# A nanobody against phosphoribosyl-AMP cyclohydrolase

Our starting design was a 116-residue nanobody, modelled with all three CDR loops against phosphoribosyl-AMP cyclohydrolase from Chloroherpeton thalassium. Every structure and binding effect here was computed, not measured.

The target: MKESEGIDVKLMDIVRFDKNGLIPAITQDYETGKVLMLAYMNKESLEVTLKERKACYWSRSRQELWLKGATSGNFQEVMQISIDCDADAILLKVKQKGGACHVGYYSCFYRQVENDNSSLSICDKLVFDAEEVYGKSNKK

The starting nanobody: QLQLVESGGGLVQAGGSMRLSCAASGSIENSRLGWHRQAPGKQRELVAAILLSYEKYDDSVKGRFTISRDNTKNTVYLQMNSLKVEDTAVYYCARYFGPTGGETYWGQGTQVTVSS

Structure prediction before any mutation:
Amino acid sequence: MKESEGIDVKLMDIVRFDKNGLIPAITQDYETGKVLMLAYMNKESLEVTLKERKACYWSRSRQELWLKGATSGNFQEVMQISIDCDADAILLKVKQKGGACHVGYYSCFYRQVENDNSSLSICDKLVFDAEEVYGKSNKK
Amino acid sequence: QLQLVESGGGLVQAGGSMRLSCAASGSIENSRLGWHRQAPGKQRELVAAILLSYEKYDDSVKGRFTISRDNTKNTVYLQMNSLKVEDTAVYYCARYFGPTGGETYWGQGTQVTVSS
């Protein structure tokens, strides 16, 4: 176990955001190791994630904070945060209820390229009904 | 449709205090909410925002203004202390872009006038 006092290091002082103020975040199931999604964070979304221990991303297309699970109640509870060797990518290990994918799959990586490189197969199961959770407004 | 109604504005002396309220017609628990202000002839600018317990403030109001909310009343507040003439503006409540997308919802605004 830990046998010495740690040095107080603020994550915000060591992470390297890109020229657009963003850092990629890979999100992984804490218990199974399954990769769930890849998204981006800016300074504010990372600060929310650290304070709340709920994964919050930055939506590039919508230019706003994306608190994962805010509508469904199926948050990604952050159990562990790691950075890569260059400090320019974040790994989140989470306990997730429901699915990471807005179409209802547990992982956003629910399509597998087959060995012939010519076809896709579904390699994950639906874990919620997207229409029931998000309502008909998603169809507009 | 979500509706936002601001209240609590008015006339106040410089150095004084005032609290604004914004009542929402639906749940705000997991939404990002905020206050913006617009002085005459100027652009609307962010004052403060809140998501869960995370608070963000414009530098011009840090230490003087506090955003908070009461999820059981679906209401967000802006406590404004040590008011300055420069704080005079119409203050708007906003509920930003939801988790499923959509536009920012705005209230009608409430006037705050700070007299010297």

Numbering is sequential along each chain, with no antibody scheme. In CDR2, Leu51 and Leu52 together covered the target's hydrophobic Val48, Leu65 and Leu67. Beside them, Ser53 hydrogen-bonded to target Glu52, Tyr54 lay along a target helix, and Lys56 formed a salt bridge with target Glu44.

In CDR1, Asn30 met target Ala70 and Arg32 met target Leu65. CDR3 set Phe97 against target Arg62 and Glu64, with Pro99 and Thr100 at the target loop carrying Thr71. Each design mutated the best nanobody so far, which we'll call the incumbent, and was judged against it.

## Design 1: p.Tyr54Trp and p.Thr100Tyr

Tryptophan at 54 with tyrosine at 100 was predicted to bind more weakly. Tyr54 had hydrogen-bonded to target Glu47 and Glu52, and Thr100 had touched target Thr71. Neither larger replacement could be placed reliably, so the cause stayed open.

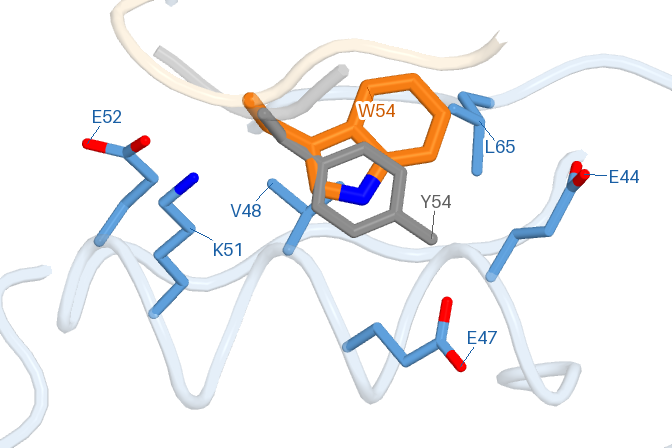
Mutation p.Tyr54Trp, with the old side chain gray, the new one orange, and target residues including Glu47 and Val48 blue. In every panel, a dashed line is a polar contact in that particular model; some don't hold up in repeat predictions, and the text doesn't count them.

## Design 2: p.Arg32Ile, p.Leu51Trp, p.Phe97Met and p.Gly101Trp

These four mutations, spanning all three loops, were predicted to diminish binding. Leu51 had nestled among target Val48, Leu65 and Leu67, where tryptophan may have been too bulky. With an uncertain pose, though, we couldn't single it out.

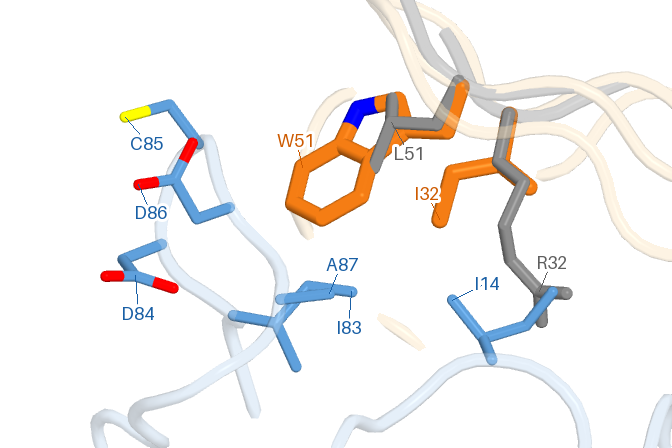
Mutations p.Leu51Trp and p.Arg32Ile near target Ile14 and Ile83 to Ala87, with the old binder overlaid on the new pose.

## Design 3: p.Thr100Tyr

On its own, p.Thr100Tyr left predicted binding about the same. Threonine had rested against target Thr71, while the tyrosine had no dependable placement to interpret. The starting design remained the incumbent.

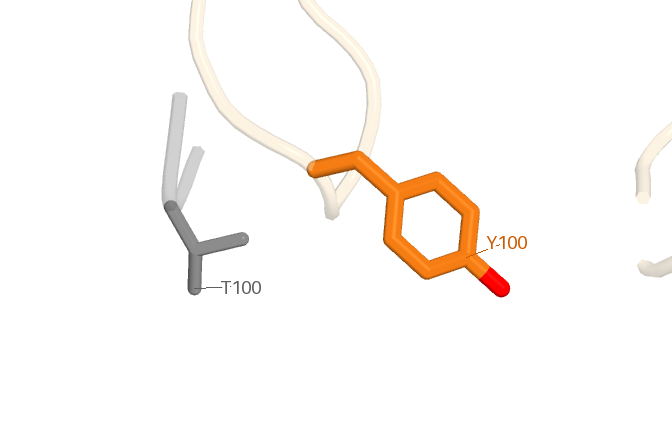
Mutation p.Thr100Tyr, with the old binder overlaid on the new pose and no target residue near enough to draw.

## Design 4: p.Tyr54Trp, p.Pro99Glu, p.Thr100Tyr and p.Gly101Asp

Combining Trp54 and Tyr100 with the acidic Glu99 and Asp101 was predicted to boost binding, and all four were carried forward. Look at position 99. Proline had simply touched target Ala70 and Thr71. Glutamate formed a salt bridge with target Lys68 and hydrogen-bonded to target Trp66 and the backbone from Gly69 to Thr71. Backbone amides in a loop are natural partners for a carboxylate.

Trp54 kept tyrosine's contacts, Tyr100 reached target His102 and Tyr134, and Asp101 only grazed target Arg62. Since the aromatic pair alone had been unfavorable, one or both acids apparently made the difference.

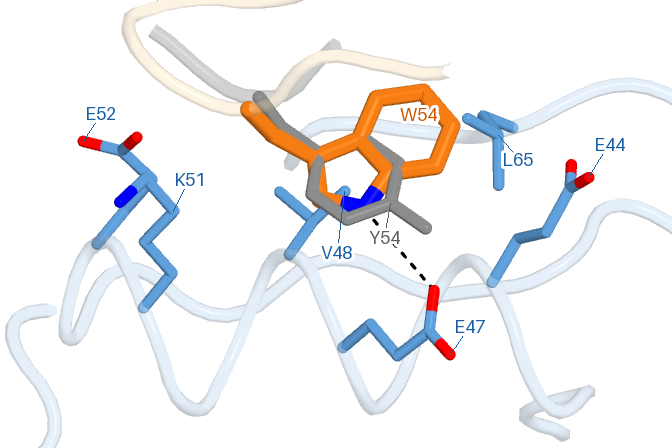
Mutation p.Tyr54Trp beside target Glu44, Glu47, Val48 and Lys51.

## Design 5: p.Asn30Phe

The predicted effect of p.Asn30Phe was negative. Asparagine had touched target Ala70 and Phe75 and hydrogen-bonded to the Ala70 backbone. A phenyl ring cannot make that bond, which may have mattered in this incumbent, but the new pose was unreliable.

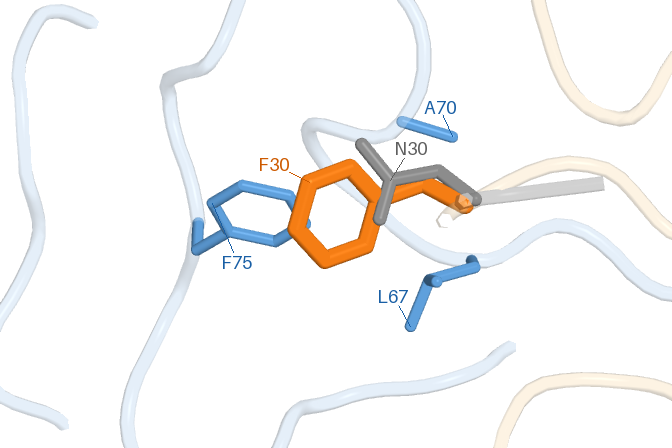
Mutation p.Asn30Phe with target Leu67, Ala70 and Phe75.

## Design 6: p.Arg32Tyr

With p.Arg32Tyr, the nanobody was predicted to bind more tightly and became the incumbent. Arginine had formed a salt bridge with target Glu64 and touched Leu65; tyrosine lay against both. Perhaps a flat ring suited that strand better than a flexible, charged chain. The gain came even though Asn30 lost its hydrogen bond to target Ala70, and Glu99 its backbone bond to target Arg62.

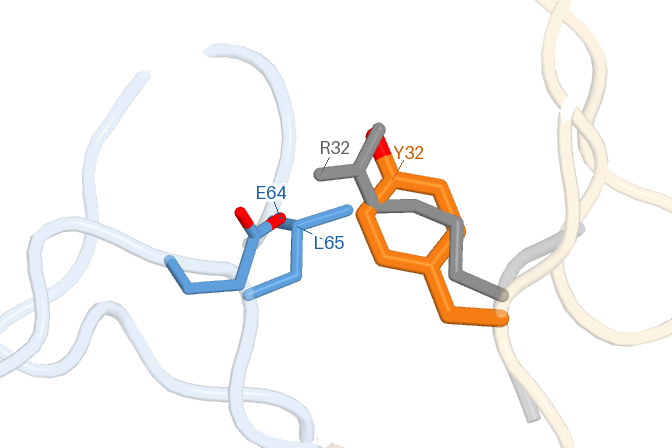
Mutation p.Arg32Tyr with target Glu64 and Leu65.

## Design 7: p.Asn30Tyr and p.Ser53Asp

Tyrosine at 30 with aspartate at 53 was far inferior by the score. Ser53 had hydrogen-bonded to target Glu52 through both side chain and backbone, so aspartate would plausibly bring like charges together. That remained an inference, with two mutations and no trustworthy pose.

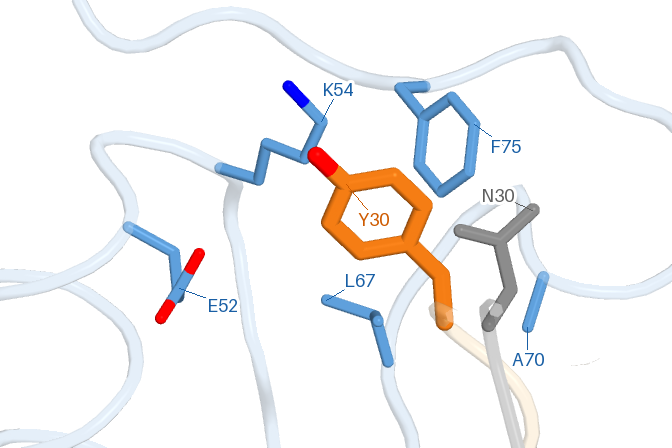
Mutation p.Asn30Tyr with target Lys54, Leu67, Ala70 and Phe75.

## Design 8: p.Asn30Phe

Now alongside Tyr32, p.Asn30Phe was about level by the score and wasn't kept. The ring retained asparagine's contacts with target Ala70 and Phe75 and added Leu67, while CDR3 contacts rearranged. Notice that the same mutation had been unfavorable earlier. This time, perhaps, it helped that Asn30 had no hydrogen bond left to lose.

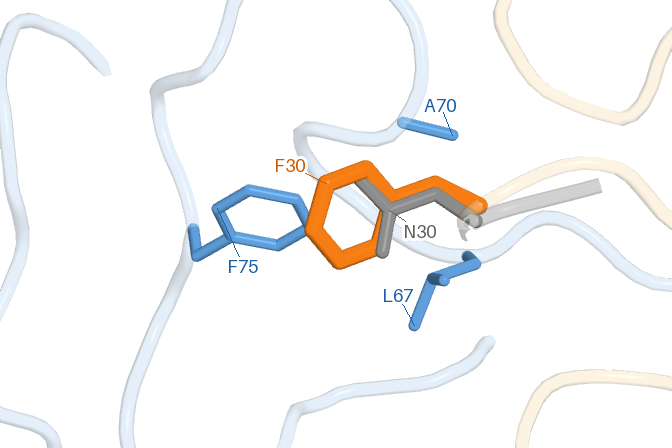
Mutation p.Asn30Phe beside target Leu67, Ala70 and Phe75.

## Design 9: p.Asn30Gly

Removing the side chain with p.Asn30Gly was predicted to diminish binding. Glycine hardly reached target Ala70 and Phe75, which asparagine had covered. This nonpolar patch seemed to need a side chain against it, and new hydrogen bonds elsewhere didn't compensate.

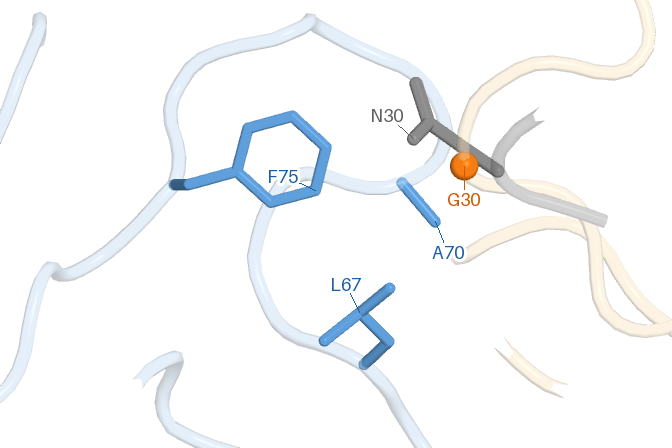
Mutation p.Asn30Gly with target Leu67, Ala70 and Phe75.

## Design 10: p.Tyr32Arg, p.Ser53Asp, p.Tyr100Asp and p.Gly102Glu

These four charged replacements had a strongly negative predicted effect. They removed the rings lying on target Glu64 and Leu65 and on target His102 and Tyr134, and again put an acid where serine had bonded to target Glu52. No credible pose emerged to separate those possible costs.

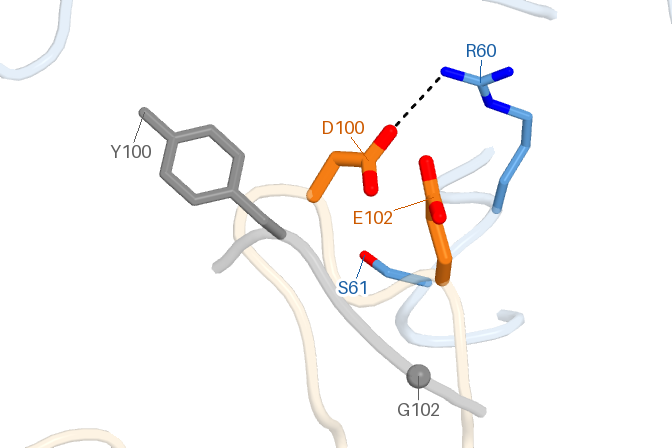
Mutations p.Tyr100Asp and p.Gly102Glu near target Arg60 and Ser61, with the old binder overlaid on the new pose.

## Design 11: p.Leu52Tyr

The p.Leu52Tyr design was predicted to bind more weakly. Tyrosine kept leucine's contacts with target Glu52 and Leu67, added Val48, and hydrogen-bonded to target Lys54. But next door, binder Leu51 lost its hold on target Leu65 and Leu67. The local gains may have cost more valuable hydrophobic packing.

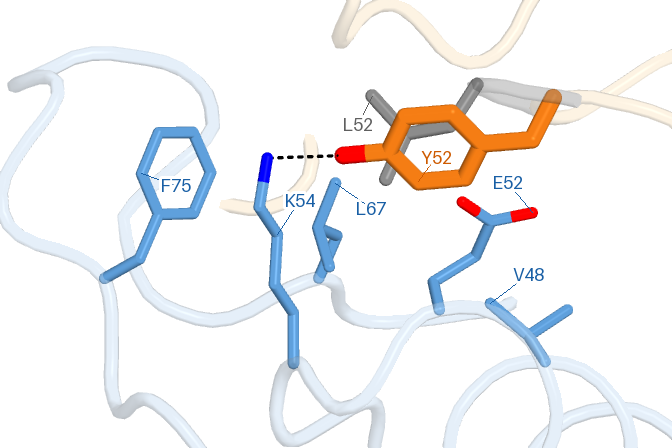
Mutation p.Leu52Tyr with target Val48, Glu52, Lys54 and Leu67.

## Design 12: p.Leu52Gly and p.Tyr100Asp

Glycine at 52 with aspartate at 100 was predicted to bind far more weakly. Leu52 had covered target Leu67, and Tyr100 had leaned on target His102 and Tyr134. Losing nonpolar surface in both loops was a plausible cause, although the new arrangement was unresolved.

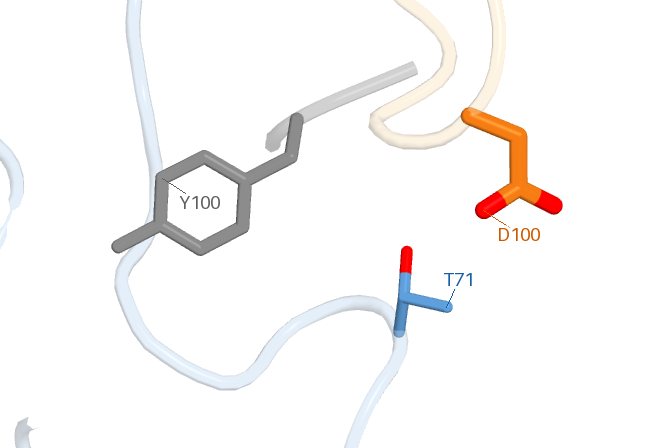
Mutation p.Tyr100Asp near target Thr71, with the old binder overlaid on the new pose.

## Design 13: p.Tyr32Ile and p.Gly98Tyr

Isoleucine at 32 with tyrosine at 98 was predicted to diminish binding sharply. The ring against target Glu64 and Leu65 was gone. Gly98 had made no lasting contact, but may have allowed CDR3 a bend that tyrosine resisted. The pose was too uncertain to tell.

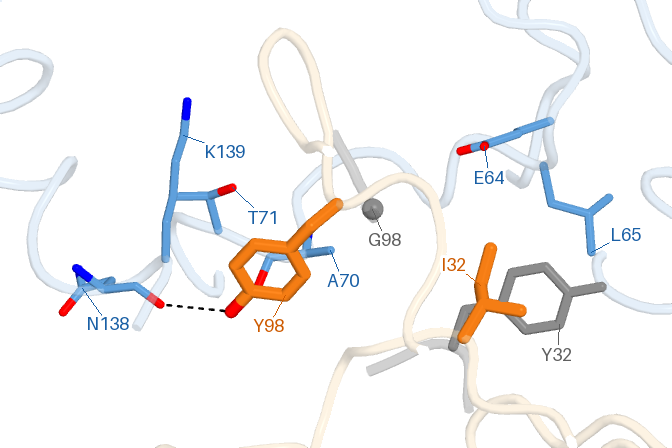
Mutations p.Gly98Tyr and p.Tyr32Ile with target Glu64, Leu65, Ala70 and Thr71.

## Design 14: p.Asn30Tyr and p.Glu99Pro

Tyrosine at 30 with proline restored at 99 had a neutral predicted effect, so the incumbent stayed. Tyr30, like asparagine, touched target Ala70 and Phe75. Proline gave up glutamate's salt bridge and loop hydrogen bonds, but lay against target Ser59 and Trp66 and made a backbone bond to target Arg62. Either the glutamate network mattered less than it appeared to, or other changes offset its loss.

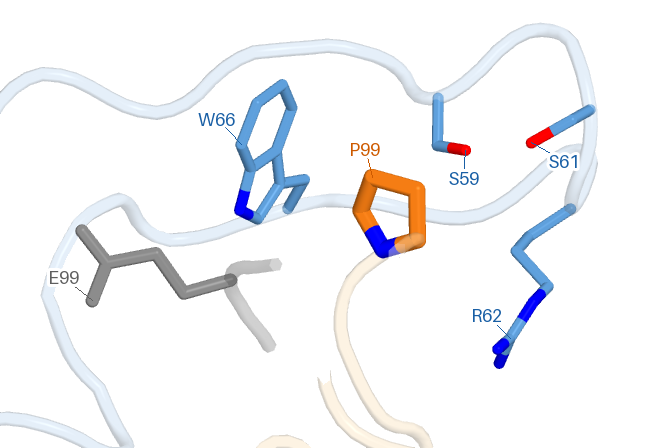
Mutation p.Glu99Pro near target Ser59, Arg62 and Trp66, with the old binder overlaid on the new pose.

## Design 15: p.Phe97Ala

Trimming CDR3 with p.Phe97Ala made little predicted difference and wasn't adopted. Phenylalanine had rested on target Arg62 and Glu64. Without it, the backbones of Ala97 and Gly98 hydrogen-bonded to target Glu64, apparently an even trade.

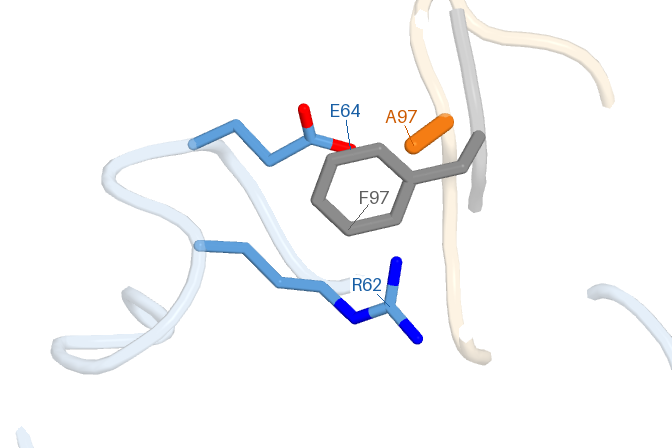
Mutation p.Phe97Ala with target Arg62 and Glu64.

## Design 16: p.Asn30Met, p.Trp54Phe, p.Phe97Trp and p.Tyr100Trp

Methionine at 30 plus these three aromatic swaps was markedly inferior by the score. Phenylalanine could not reproduce the side-chain hydrogen bond from Trp54 to target Glu47, and the tryptophans may have crowded CDR3. Without a reliable pose, both explanations stayed tentative.

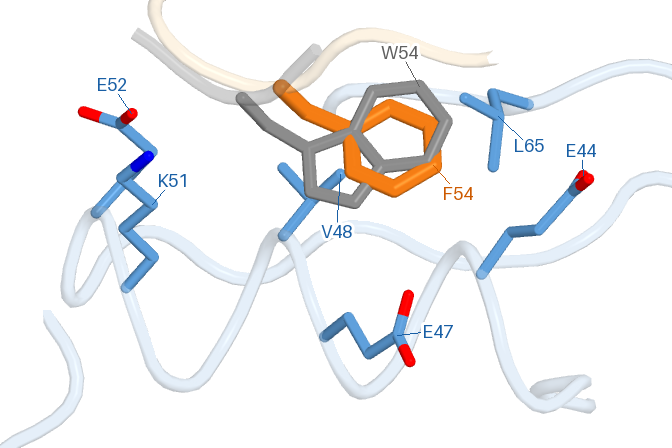
Mutation p.Trp54Phe with target Glu44, Glu47, Val48 and Lys51.

## Design 17: p.Asn30Tyr and p.Phe97Ala

Tyrosine at 30 with alanine at 97 was slightly superior by the score, and both joined the incumbent. Tyr30 extended asparagine's coverage of target Ala70 and Phe75 to Leu67, while Ala97 again exchanged ring contacts for a backbone bond to target Glu64. Alanine alone had been neutral, so the small gain probably needed Tyr30 or the pairing.

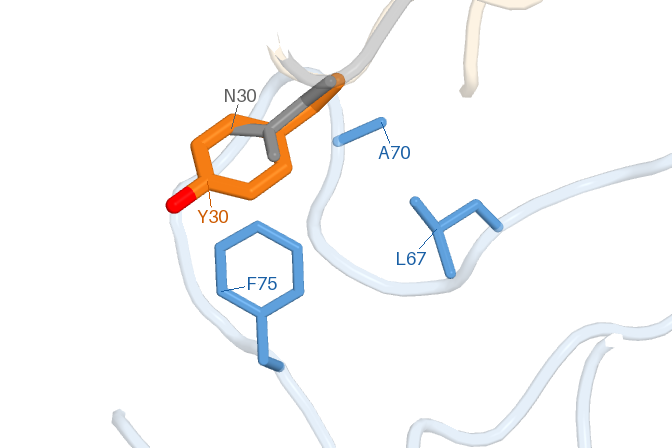
Mutation p.Asn30Tyr beside target Leu67, Ala70 and Phe75.

## Design 18: p.Gly102Asp

The predicted effect of p.Gly102Asp was positive, and it was carried forward. Glycine had only brushed target Arg62, and aspartate made no persistent contact, so direct interactions didn't explain the gain. It may have reshaped CDR3: Tyr32 and Tyr96 picked up contact with target Glu64, and Glu99 a hydrogen bond to target Trp66.

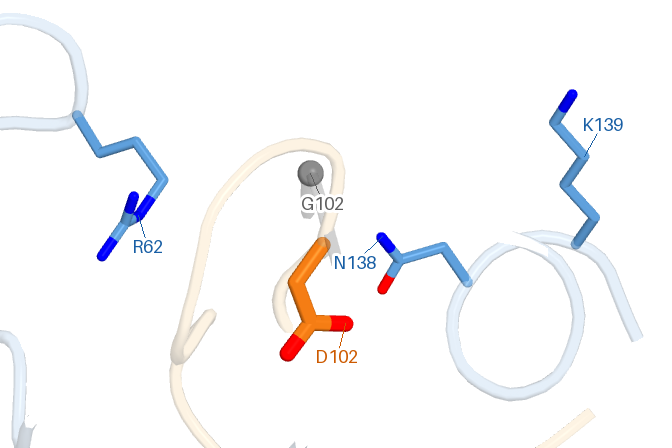
Mutation p.Gly102Asp with target Arg62, Asn138 and Lys139.

## Design 19: p.Tyr96Arg

With p.Tyr96Arg, the nanobody was predicted to bind more weakly. Arginine kept tyrosine's contact with target Glu64 and added a salt bridge to it. Meanwhile, binder Tyr32, Leu51 and Trp54 lost contact with target Glu64, Leu67 and Lys51, respectively. The charge pair apparently didn't repay that lost packing.

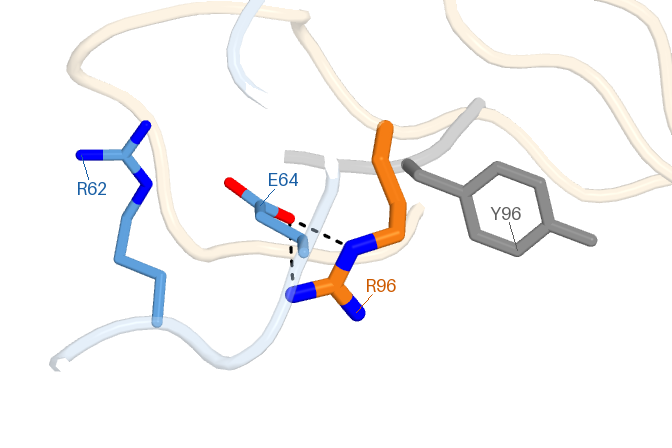
Mutation p.Tyr96Arg with target Arg62 and Glu64.

## What this target wants from a binder

The overall best was design 18: QLQLVESGGGLVQAGGSMRLSCAASGSIEYSYLGWHRQAPGKQRELVAAILLSWEKYDDSVKGRFTISRDNTKNTVYLQMNSLKVEDTAVYYCARYAGEYDDETYWGQGTQVTVSS

It carried p.Asn30Tyr, p.Arg32Tyr, p.Tyr54Trp, p.Phe97Ala, p.Pro99Glu, p.Thr100Tyr, p.Gly101Asp and p.Gly102Asp. It was predicted to bind far more tightly than the start, with moderate confidence in the modelled interface.

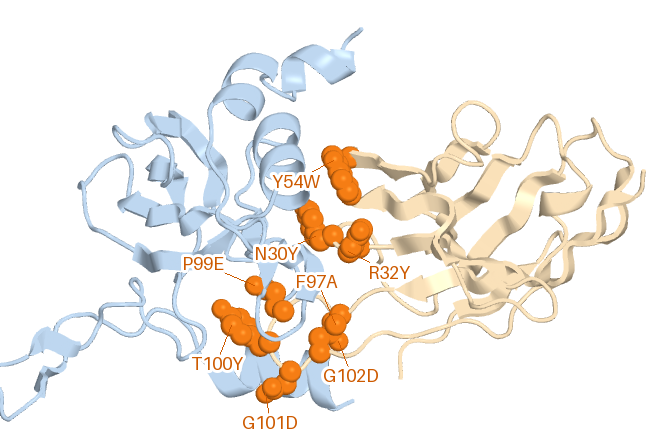
The final complex, with the target pale blue, the binder pale orange, and side chains that differ from the start as orange spheres.

So what did the predictions favor? In CDR2, they favored keeping leucines at 51 and 52 over the target's hydrophobic patch, serine at 53 facing target Glu52, and an aromatic at 54 able to hydrogen-bond to target Glu47. Lys56 retained its salt bridge to target Glu44 but was never varied. In CDR1, they favored tyrosine at 32 against target Glu64 and Leu65 and, more marginally and depending on context, tyrosine at 30 over target Leu67, Ala70 and Phe75.

In CDR3, the favored combination set Glu99 against the target loop from Gly69 to Thr71 and Tyr100 against target Trp66, His102 and Tyr134, though neither was shown to help alone. Alanine sufficed at 97, and aspartate at 102 seemed to help indirectly.

The predictions argued against glycine at 30, and against combinations that put aspartate at 53 or 100 or bulk at 51 or 98. They also disfavored tyrosine at 52 and arginine at 96, where a new polar bond came with lost packing elsewhere.